Mutating a minibinder against a bacterial response regulator

The target was a bacterial response regulator transcription factor, possibly a single domain of it.

Target sequence: LLLPIAAKSALEAVVAGSQSRVVCVVDDDAAVRDSMRVLLESHGLRVREYASARAFLGDTLNENADCLLLDHHMPEMNGLELLEILRSRKVATAAIVITGRSDNTLRARAIRAGALACLDKPVDEDELFHSIDKAFSQAGH

Starting binder sequence: DEEEEEAEELRRLFRERAPKGGTPESFREIREKLKGRGKKNKEALLRLKDEVKESKVSSSVKQYFYFVLSYLLRALDQ

Structure prediction before any mutation:
Amino acid sequence: LLLPIAAKSALEAVVAGSQSRVVCVVDDDAAVRDSMRVLLESHGLRVREYASARAFLGDTLNENADCLLLDHHMPEMNGLELLEILRSRKVATAAIVITGRSDNTLRARAIRAGALACLDKPVDEDELFHSIDKAFSQAGH
Amino acid sequence: DEEEEEAEELRRLFRERAPKGGTPESFREIREKLKGRGKKNKEALLRLKDEVKESKVSSSVKQYFYFVLSYLLRALDQ
């Protein structure tokens, strides 16, 4: 147990843990999900990945997230359906819906369902992190 | 010039690896190749983003490469 590379190491771990925000990514496209994870982690964020809406709903740890990134077009349960379930369960976590189609109707539905934003693919880094920062500031407890 | 050759290499990798969703390993390979390079590598990556925007690939493939390119552009700013 060479662990206590001194009290310094323990202090560093506490500081790092207290500063990290958690983002959940729900997207059935493994390549997009992986690229998003790498990008988010490069900004110091912790990421939990889910390949489907049902996988997300089945994980009890997802309720500690500071922000949800929900792909809309997923088989079986799309992103809006997932968001509606979360809101019906009183889960208030800030959610950003991401879609491959620009559609004022879909955008309006997402906001009415409680999404913070509805972004069109391809979402650029600046647009993504602007929305995520907004989510962090509005997510509260 | 060397920076233009690097941009052409990235375009080749994009074509070879894009259609079935590249892996995180391809991101790391490209990143390490460009890590520490100057502003001209940044310009090559920005041109590649424009190329992706004009391509006829699906929105999901475009998203994949936008995030790959954003990650690489961030690494060059380190």

All structures and effects on binding described here were computed, not measured.

The first candidate combined P24K in the binder's second helix with Q63I and Y66M in its fourth. Predicted binding was greatly reduced relative to the reference, the best design so far, which at this point was the starting binder. P24 had rested against target D34. Q63 had packed against target V32, K121, P122 and V123 and hydrogen-bonded to the V123 backbone, while Y66 lay along P122, V123 and D124. The candidate could not be placed reliably on the target. Isoleucine cannot make glutamine's side-chain hydrogen bond and methionine lacks a flat ring, but any of the mutations could have been responsible.

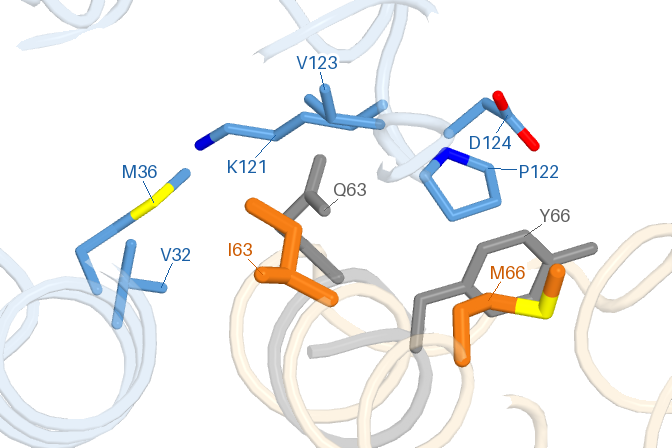
Q63I and Y66M near target V32, M36 and K121 to D124, with old side chains in gray, new ones in orange and target residues in blue. Throughout, dashed lines are the polar contacts of just the one model drawn; only those that persist from model to model count as bonds in the text.

Y64K and F67A, both in the fourth helix, sharply reduced predicted binding. Y64 had contacted target A31 and S35, and F67 had covered a largely nonpolar patch formed by S35, M36, L39 and L128. No dependable binding arrangement emerged. Alanine probably left that patch uncovered, and lysine brought a charge to where an aromatic ring had been.

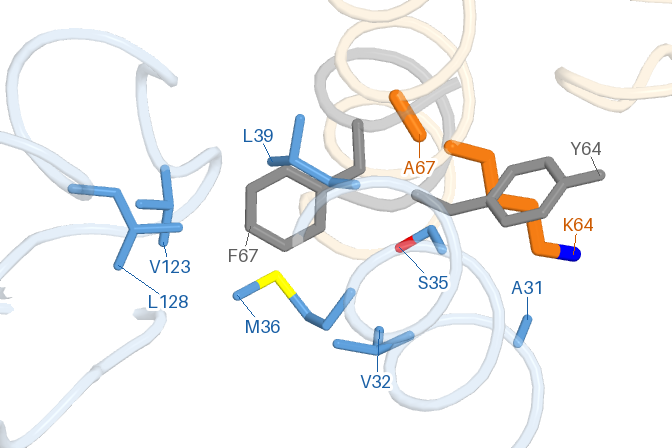
F67A and Y64K with target A31, V32, S35, M36, L39, V123 and L128.

With Q63M and F67L, predicted binding was much reduced. Methionine gave up the amide that had bonded to the backbone of target V123, and leucine offered less surface than phenylalanine to the patch around M36 and L39. The binder's placement was uncertain, and the two effects could not be separated.

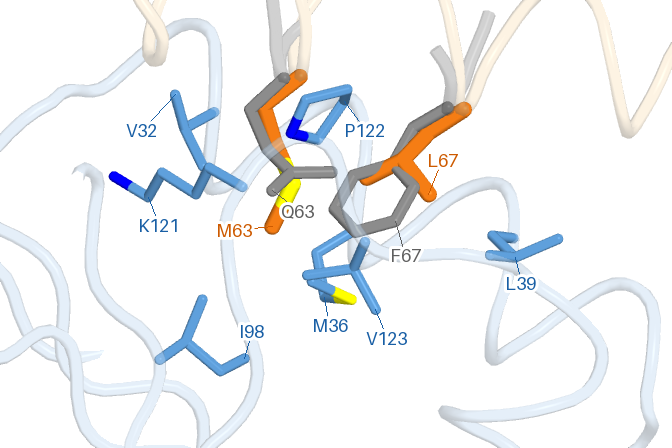
Q63M and F67L with target V32, M36, L39, I98 and K121 to V123.

The next candidate paired G21A, in a binder loop, with F67V. Predicted binding was reduced. G21 had only grazed target A31, whereas F67 had been well engaged. With no reliable complex to inspect, one could only infer that valine, short and branched near the backbone, reached the nonpolar patch poorly.

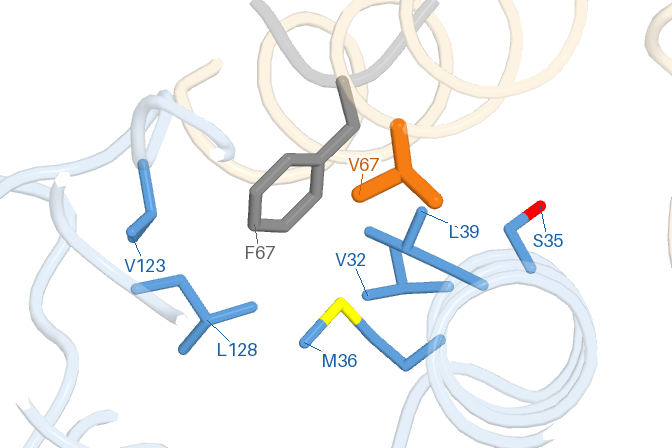
F67V with target V32, S35, M36, L39, V123 and L128.

G21V together with Y64L produced a large reduction in predicted binding. Both original residues had been near target A31, and Y64 had also touched S35. Again the binder found no convincing position. Glycine permits loop conformations that valine does not, so the cause could have lain in the loop as well as in the loss of the ring.

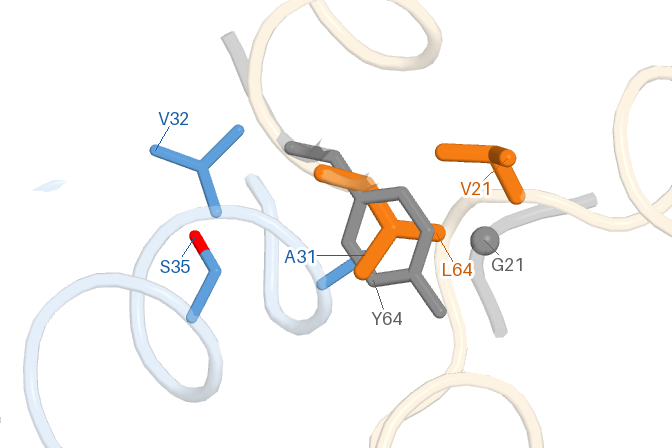
Y64L and G21V with target A31, V32 and S35.

Y66P was tried alone, and predicted binding was severely reduced. The tyrosine that had lain against target P122, V123 and D124 was gone, and no trustworthy complex was obtained. Proline also lacks the backbone NH needed within a helix, so it probably distorted the helix that carried most of the interface.

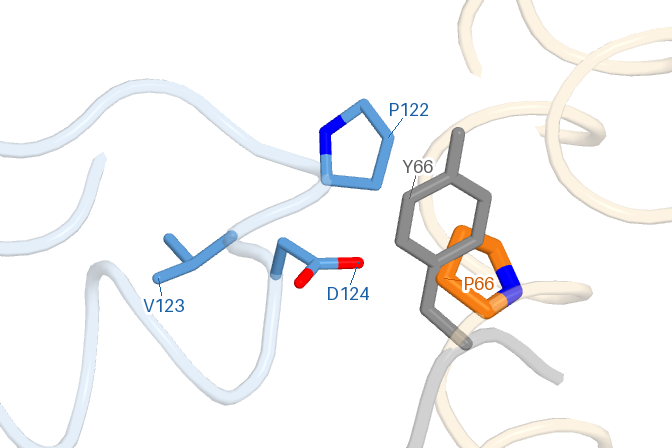
Y66P, laid onto the earlier design's pose, with target P122, V123 and D124.

F67L was then combined with V68N, its neighbor in the fourth helix. Predicted binding was improved. L67 kept the contacts with target S35 and M36, though not those with L39 and L128. Where V68 had merely brushed S35, N68 hydrogen-bonded to it. Elsewhere, binder F27 lost its contact with V38, Y64 its contact with S35, and S60 its hydrogen bond to K121. Giving the serine hydroxyl a polar partner plausibly outweighed these losses, although neither mutation was tested alone. The result also showed that leucine could be tolerated at 67. This candidate became the reference.

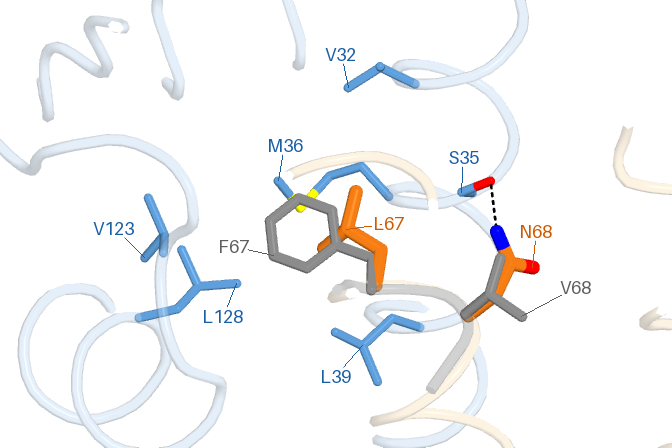
F67L and V68N with target V32, S35, M36, L39, V123 and L128.

K53M, in the third helix, and Y66L greatly reduced predicted binding. The binder adopted a different pose. K53 had lightly touched target P122, but M53 had no lasting contact, and L66 left the loop around P122 and only skimmed S35. This suggested that a ring at 66 helped hold the binder in place, though K53M may have contributed.

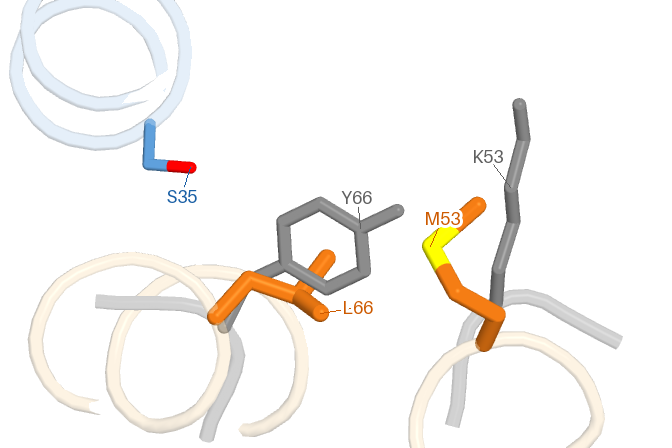
Y66L and K53M, with the old binder laid onto the new pose, beside target S35.

On its own, Y64L improved predicted binding. In the reference, Y64 packed only against target A31, whereas L64 reached both A31 and V32, and binder P24 gained a contact with A30. A compact aliphatic side chain apparently fitted these small nonpolar residues better. Its earlier showing might have reflected the accompanying G21V or the different residues then at 67 and 68. Y64L was carried forward.

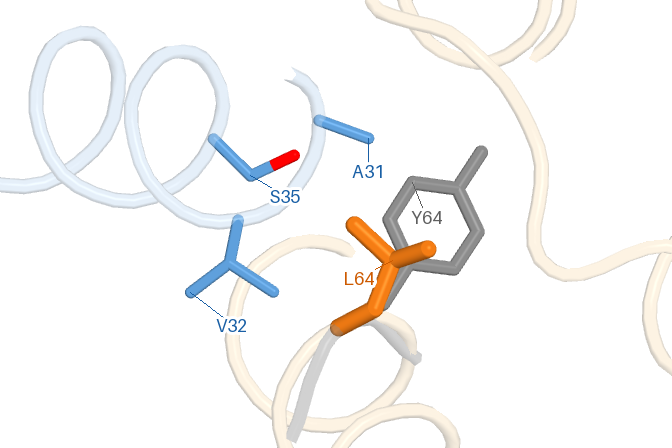
Y64L with target A31, V32 and S35.

The next mutations, both in the fourth helix, were S60N and Y66W, and predicted binding was improved. S60 had only lightly touched target D29, V32 and K121, but N60 hydrogen-bonded to D29 and K121. An amide can both donate and accept hydrogen bonds, which suits a site between an acid and a base. W66 added V123 to the tyrosine's contacts with P122 and D124, while binder Y71 lost contact with L39. Either mutation could have supplied the gain, and both entered the reference.

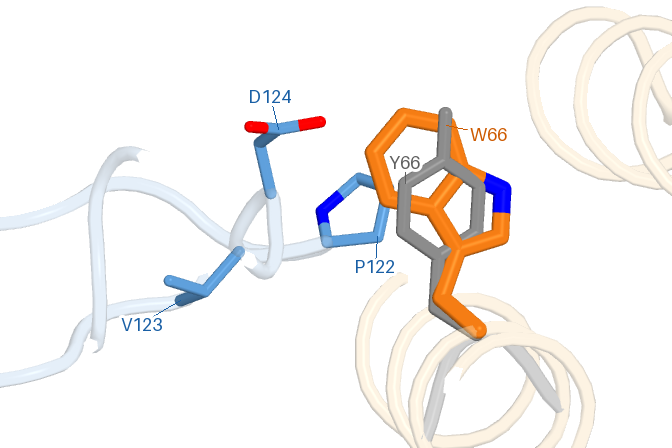
Y66W with target P122, V123 and D124.

Predicted binding was heavily reduced by N60T with L67V. N60 had bridged target D29 and K121, and L67 had packed against S35 and M36. The candidate had no well-defined position on the target. Both replacements are short and branch near the backbone, so they may have fallen short of those partners.

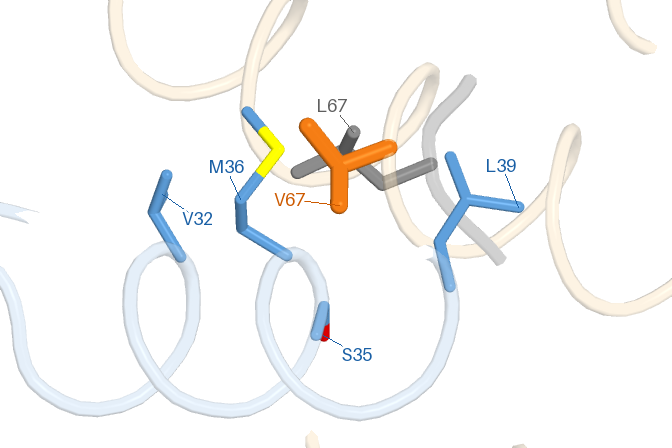
L67V, laid onto the earlier design's pose, with target V32, S35, M36 and L39.

R28Y, in the second helix, and Q63H gave a large reduction in predicted binding. Neither residue at 28 made steady contact with the target. Q63 had packed along target K121 to V123 and bonded to the V123 backbone, but the pose shifted and H63 lay against V38 and L39 instead. Binder P24 lost A30 and A31, and binder R31 lost a salt bridge to D34. Like the isoleucine and methionine results, this pointed to glutamine as an anchor, although position 63 was never changed alone.

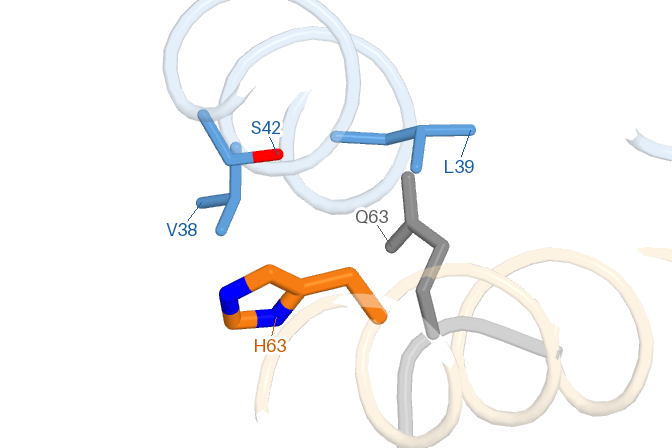
Q63H, with the old binder laid onto the new pose, beside target V38, L39 and S42.

When G22Q, in a loop, was paired with S70L, in the fourth helix, predicted binding was strongly reduced. G22 had grazed target A31, and Q22 made no steady contact. L70 touched L39 and E125, just as serine had. Binder W66 gained a hydrogen bond to the V123 backbone but lost its packing against V123 and D124, and Q63 lost P122. The bulkier leucine may have disturbed the seating of the helix.

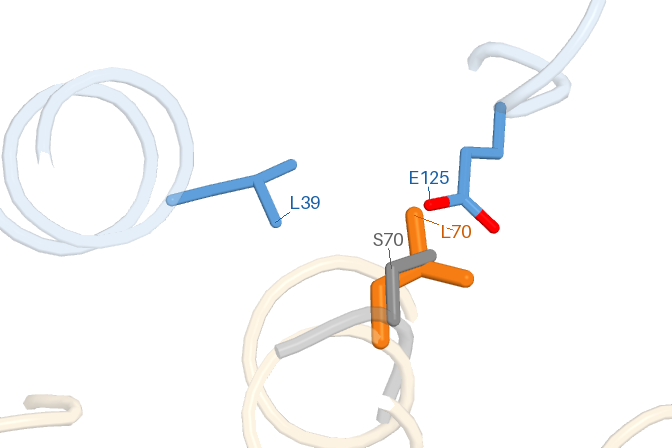
S70L with target L39 and E125.

Another candidate combined R12E in the first helix, G22Q and the reversion W66Y. Predicted binding was improved. Position 12 had no steady target contact before or after, and Q22 brushed target A31 as glycine had. Y66 kept P122 and V123 but not D124. Binder Y71 regained L39, while binder R31 lost V38. These contacts did not clearly explain the gain, but G22Q was evidently tolerable, which cast more suspicion on S70L. All three mutations passed into the reference.

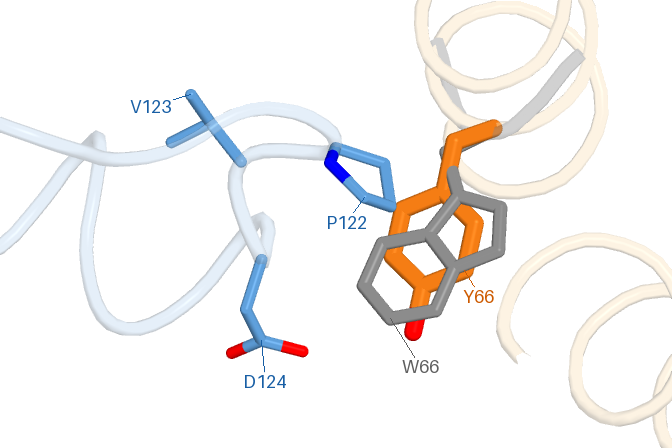
W66Y with target P122, V123 and D124.

K35L in the second helix and S59A in the fourth reduced predicted binding. Binder position 35 made no steady target contact in either form, and A59 packed against target G100 and K121 as S59 had. The contacts left the result unexplained, though serine's hydroxyl may suit this polar loop region better than a methyl group.

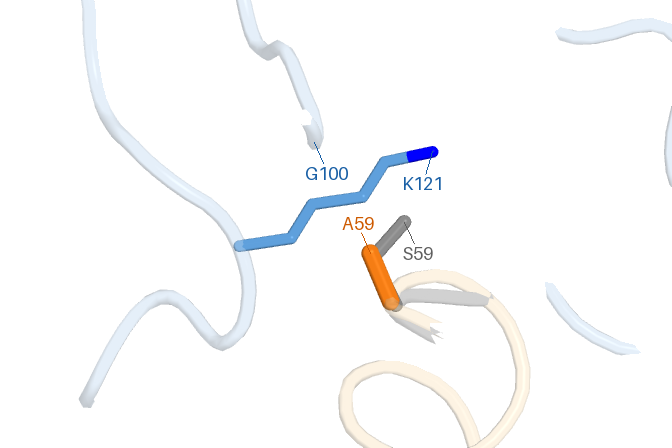
S59A with target G100 and K121.

With S70L and A75I, both in the fourth helix, predicted binding was much reduced. Position 75 had no steady target contact either way. S70 in this reference touched only target E125, whereas L70 also reached L39, and binder R31 regained V38. The added contacts thus brought no net benefit, perhaps because leucine crowded the charged glutamate with nonpolar bulk.

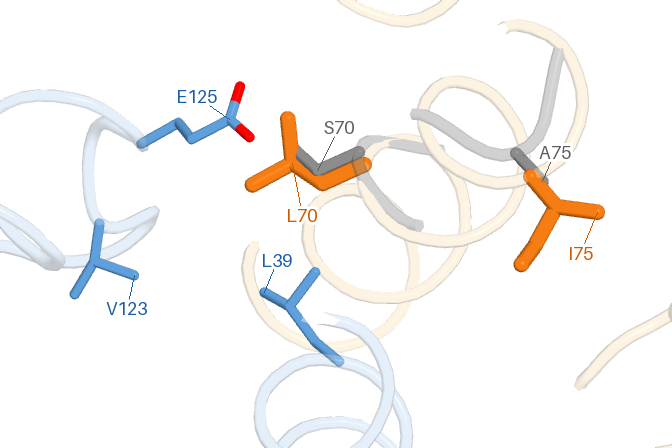
S70L and A75I with target L39, V123 and E125.

L48F, in the third helix, was tried with S59A and S70L, and predicted binding was reduced. Neither L48 nor F48 steadily touched the target, and A59 kept target G100 and K121. L70 again added L39, but binder Y71 lost it, as though the two competed for the same surface. Binder R31 picked up V38. No single mutation could be blamed.

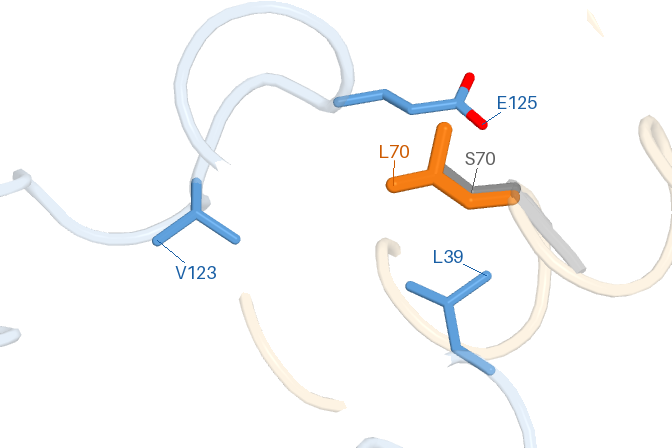
S70L with target L39, V123 and E125.

D1S, at the binder's amino terminus, and S70L reduced predicted binding by a wide margin. Position 1 made no steady target contact before or after. L70 packed against target L39 and E125 and binder R31 gained V38, but Q63 lost its packing against V123. Since every candidate containing S70L had fared worse, whatever its partners, leucine at 70 was the likeliest common cause.

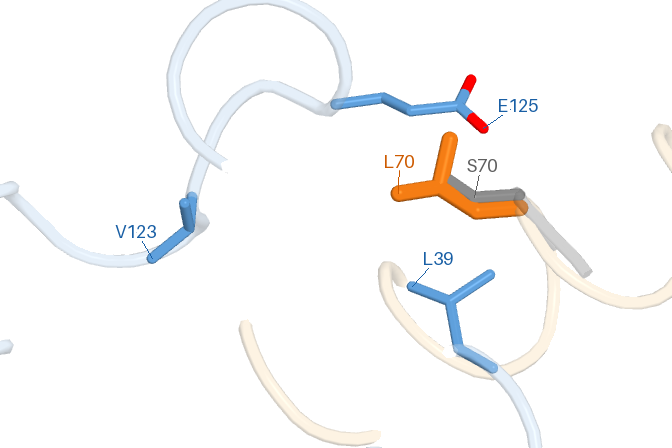
S70L with target L39, V123 and E125.

The best design overall was the reference established by R12E, G22Q and W66Y. It differed from the start by R12E, G22Q, S60N, Y64L, F67L and V68N. Its interface was confidently modelled, and its predicted binding was greatly improved over the starting binder.

Final binder sequence: DEEEEEAEELRELFRERAPKGQTPESFREIREKLKGRGKKNKEALLRLKDEVKESKVSSNVKQLFYLNLSYLLRALDQ

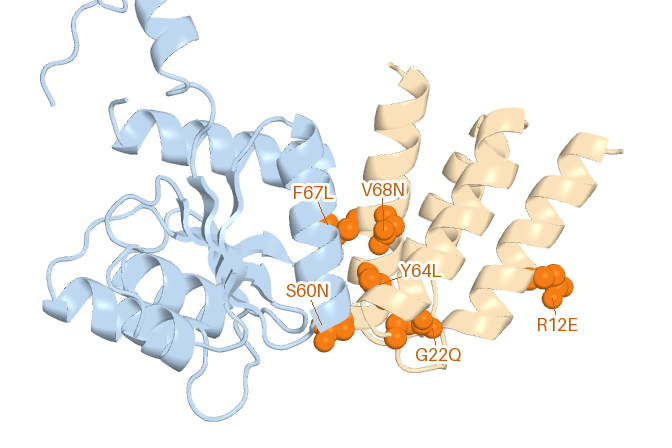
The whole final complex, with the target in pale blue, the binder in pale orange and side chains that differ from the start as orange spheres.

For this target, the predictions favored a binder helix lying against both the target helix from A30 to H43 and the loop from K121 to D124. On the loop side, they favored glutamine at 63 to bond to the V123 backbone, an aromatic ring at 66 against P122 and V123, and asparagine at 60 between D29 and K121, with S59 and K62 alongside. On the helix side, they favored leucine at 64 against A31 and V32, a substantial nonpolar residue such as leucine at 67 against S35 and M36, and asparagine at 68 to bond to S35. Binder P24 contacted one end of that target helix, and Y71 and R74 held the other, the tyrosine packing against V38, L39 and S42 and the arginine hydrogen-bonding to S42 and H43. Position 70, beside target E125, appeared best left as a small serine.

The predictions argued against proline at 66 and, less directly because these mutations came in combinations, against replacing Q63, losing the ring at 66, shrinking 67 to valine or alanine, or placing leucine at 70. Changes to G21, alanine at 59, threonine at 60 and lysine at 64 likewise appeared only in candidates with reduced predicted binding.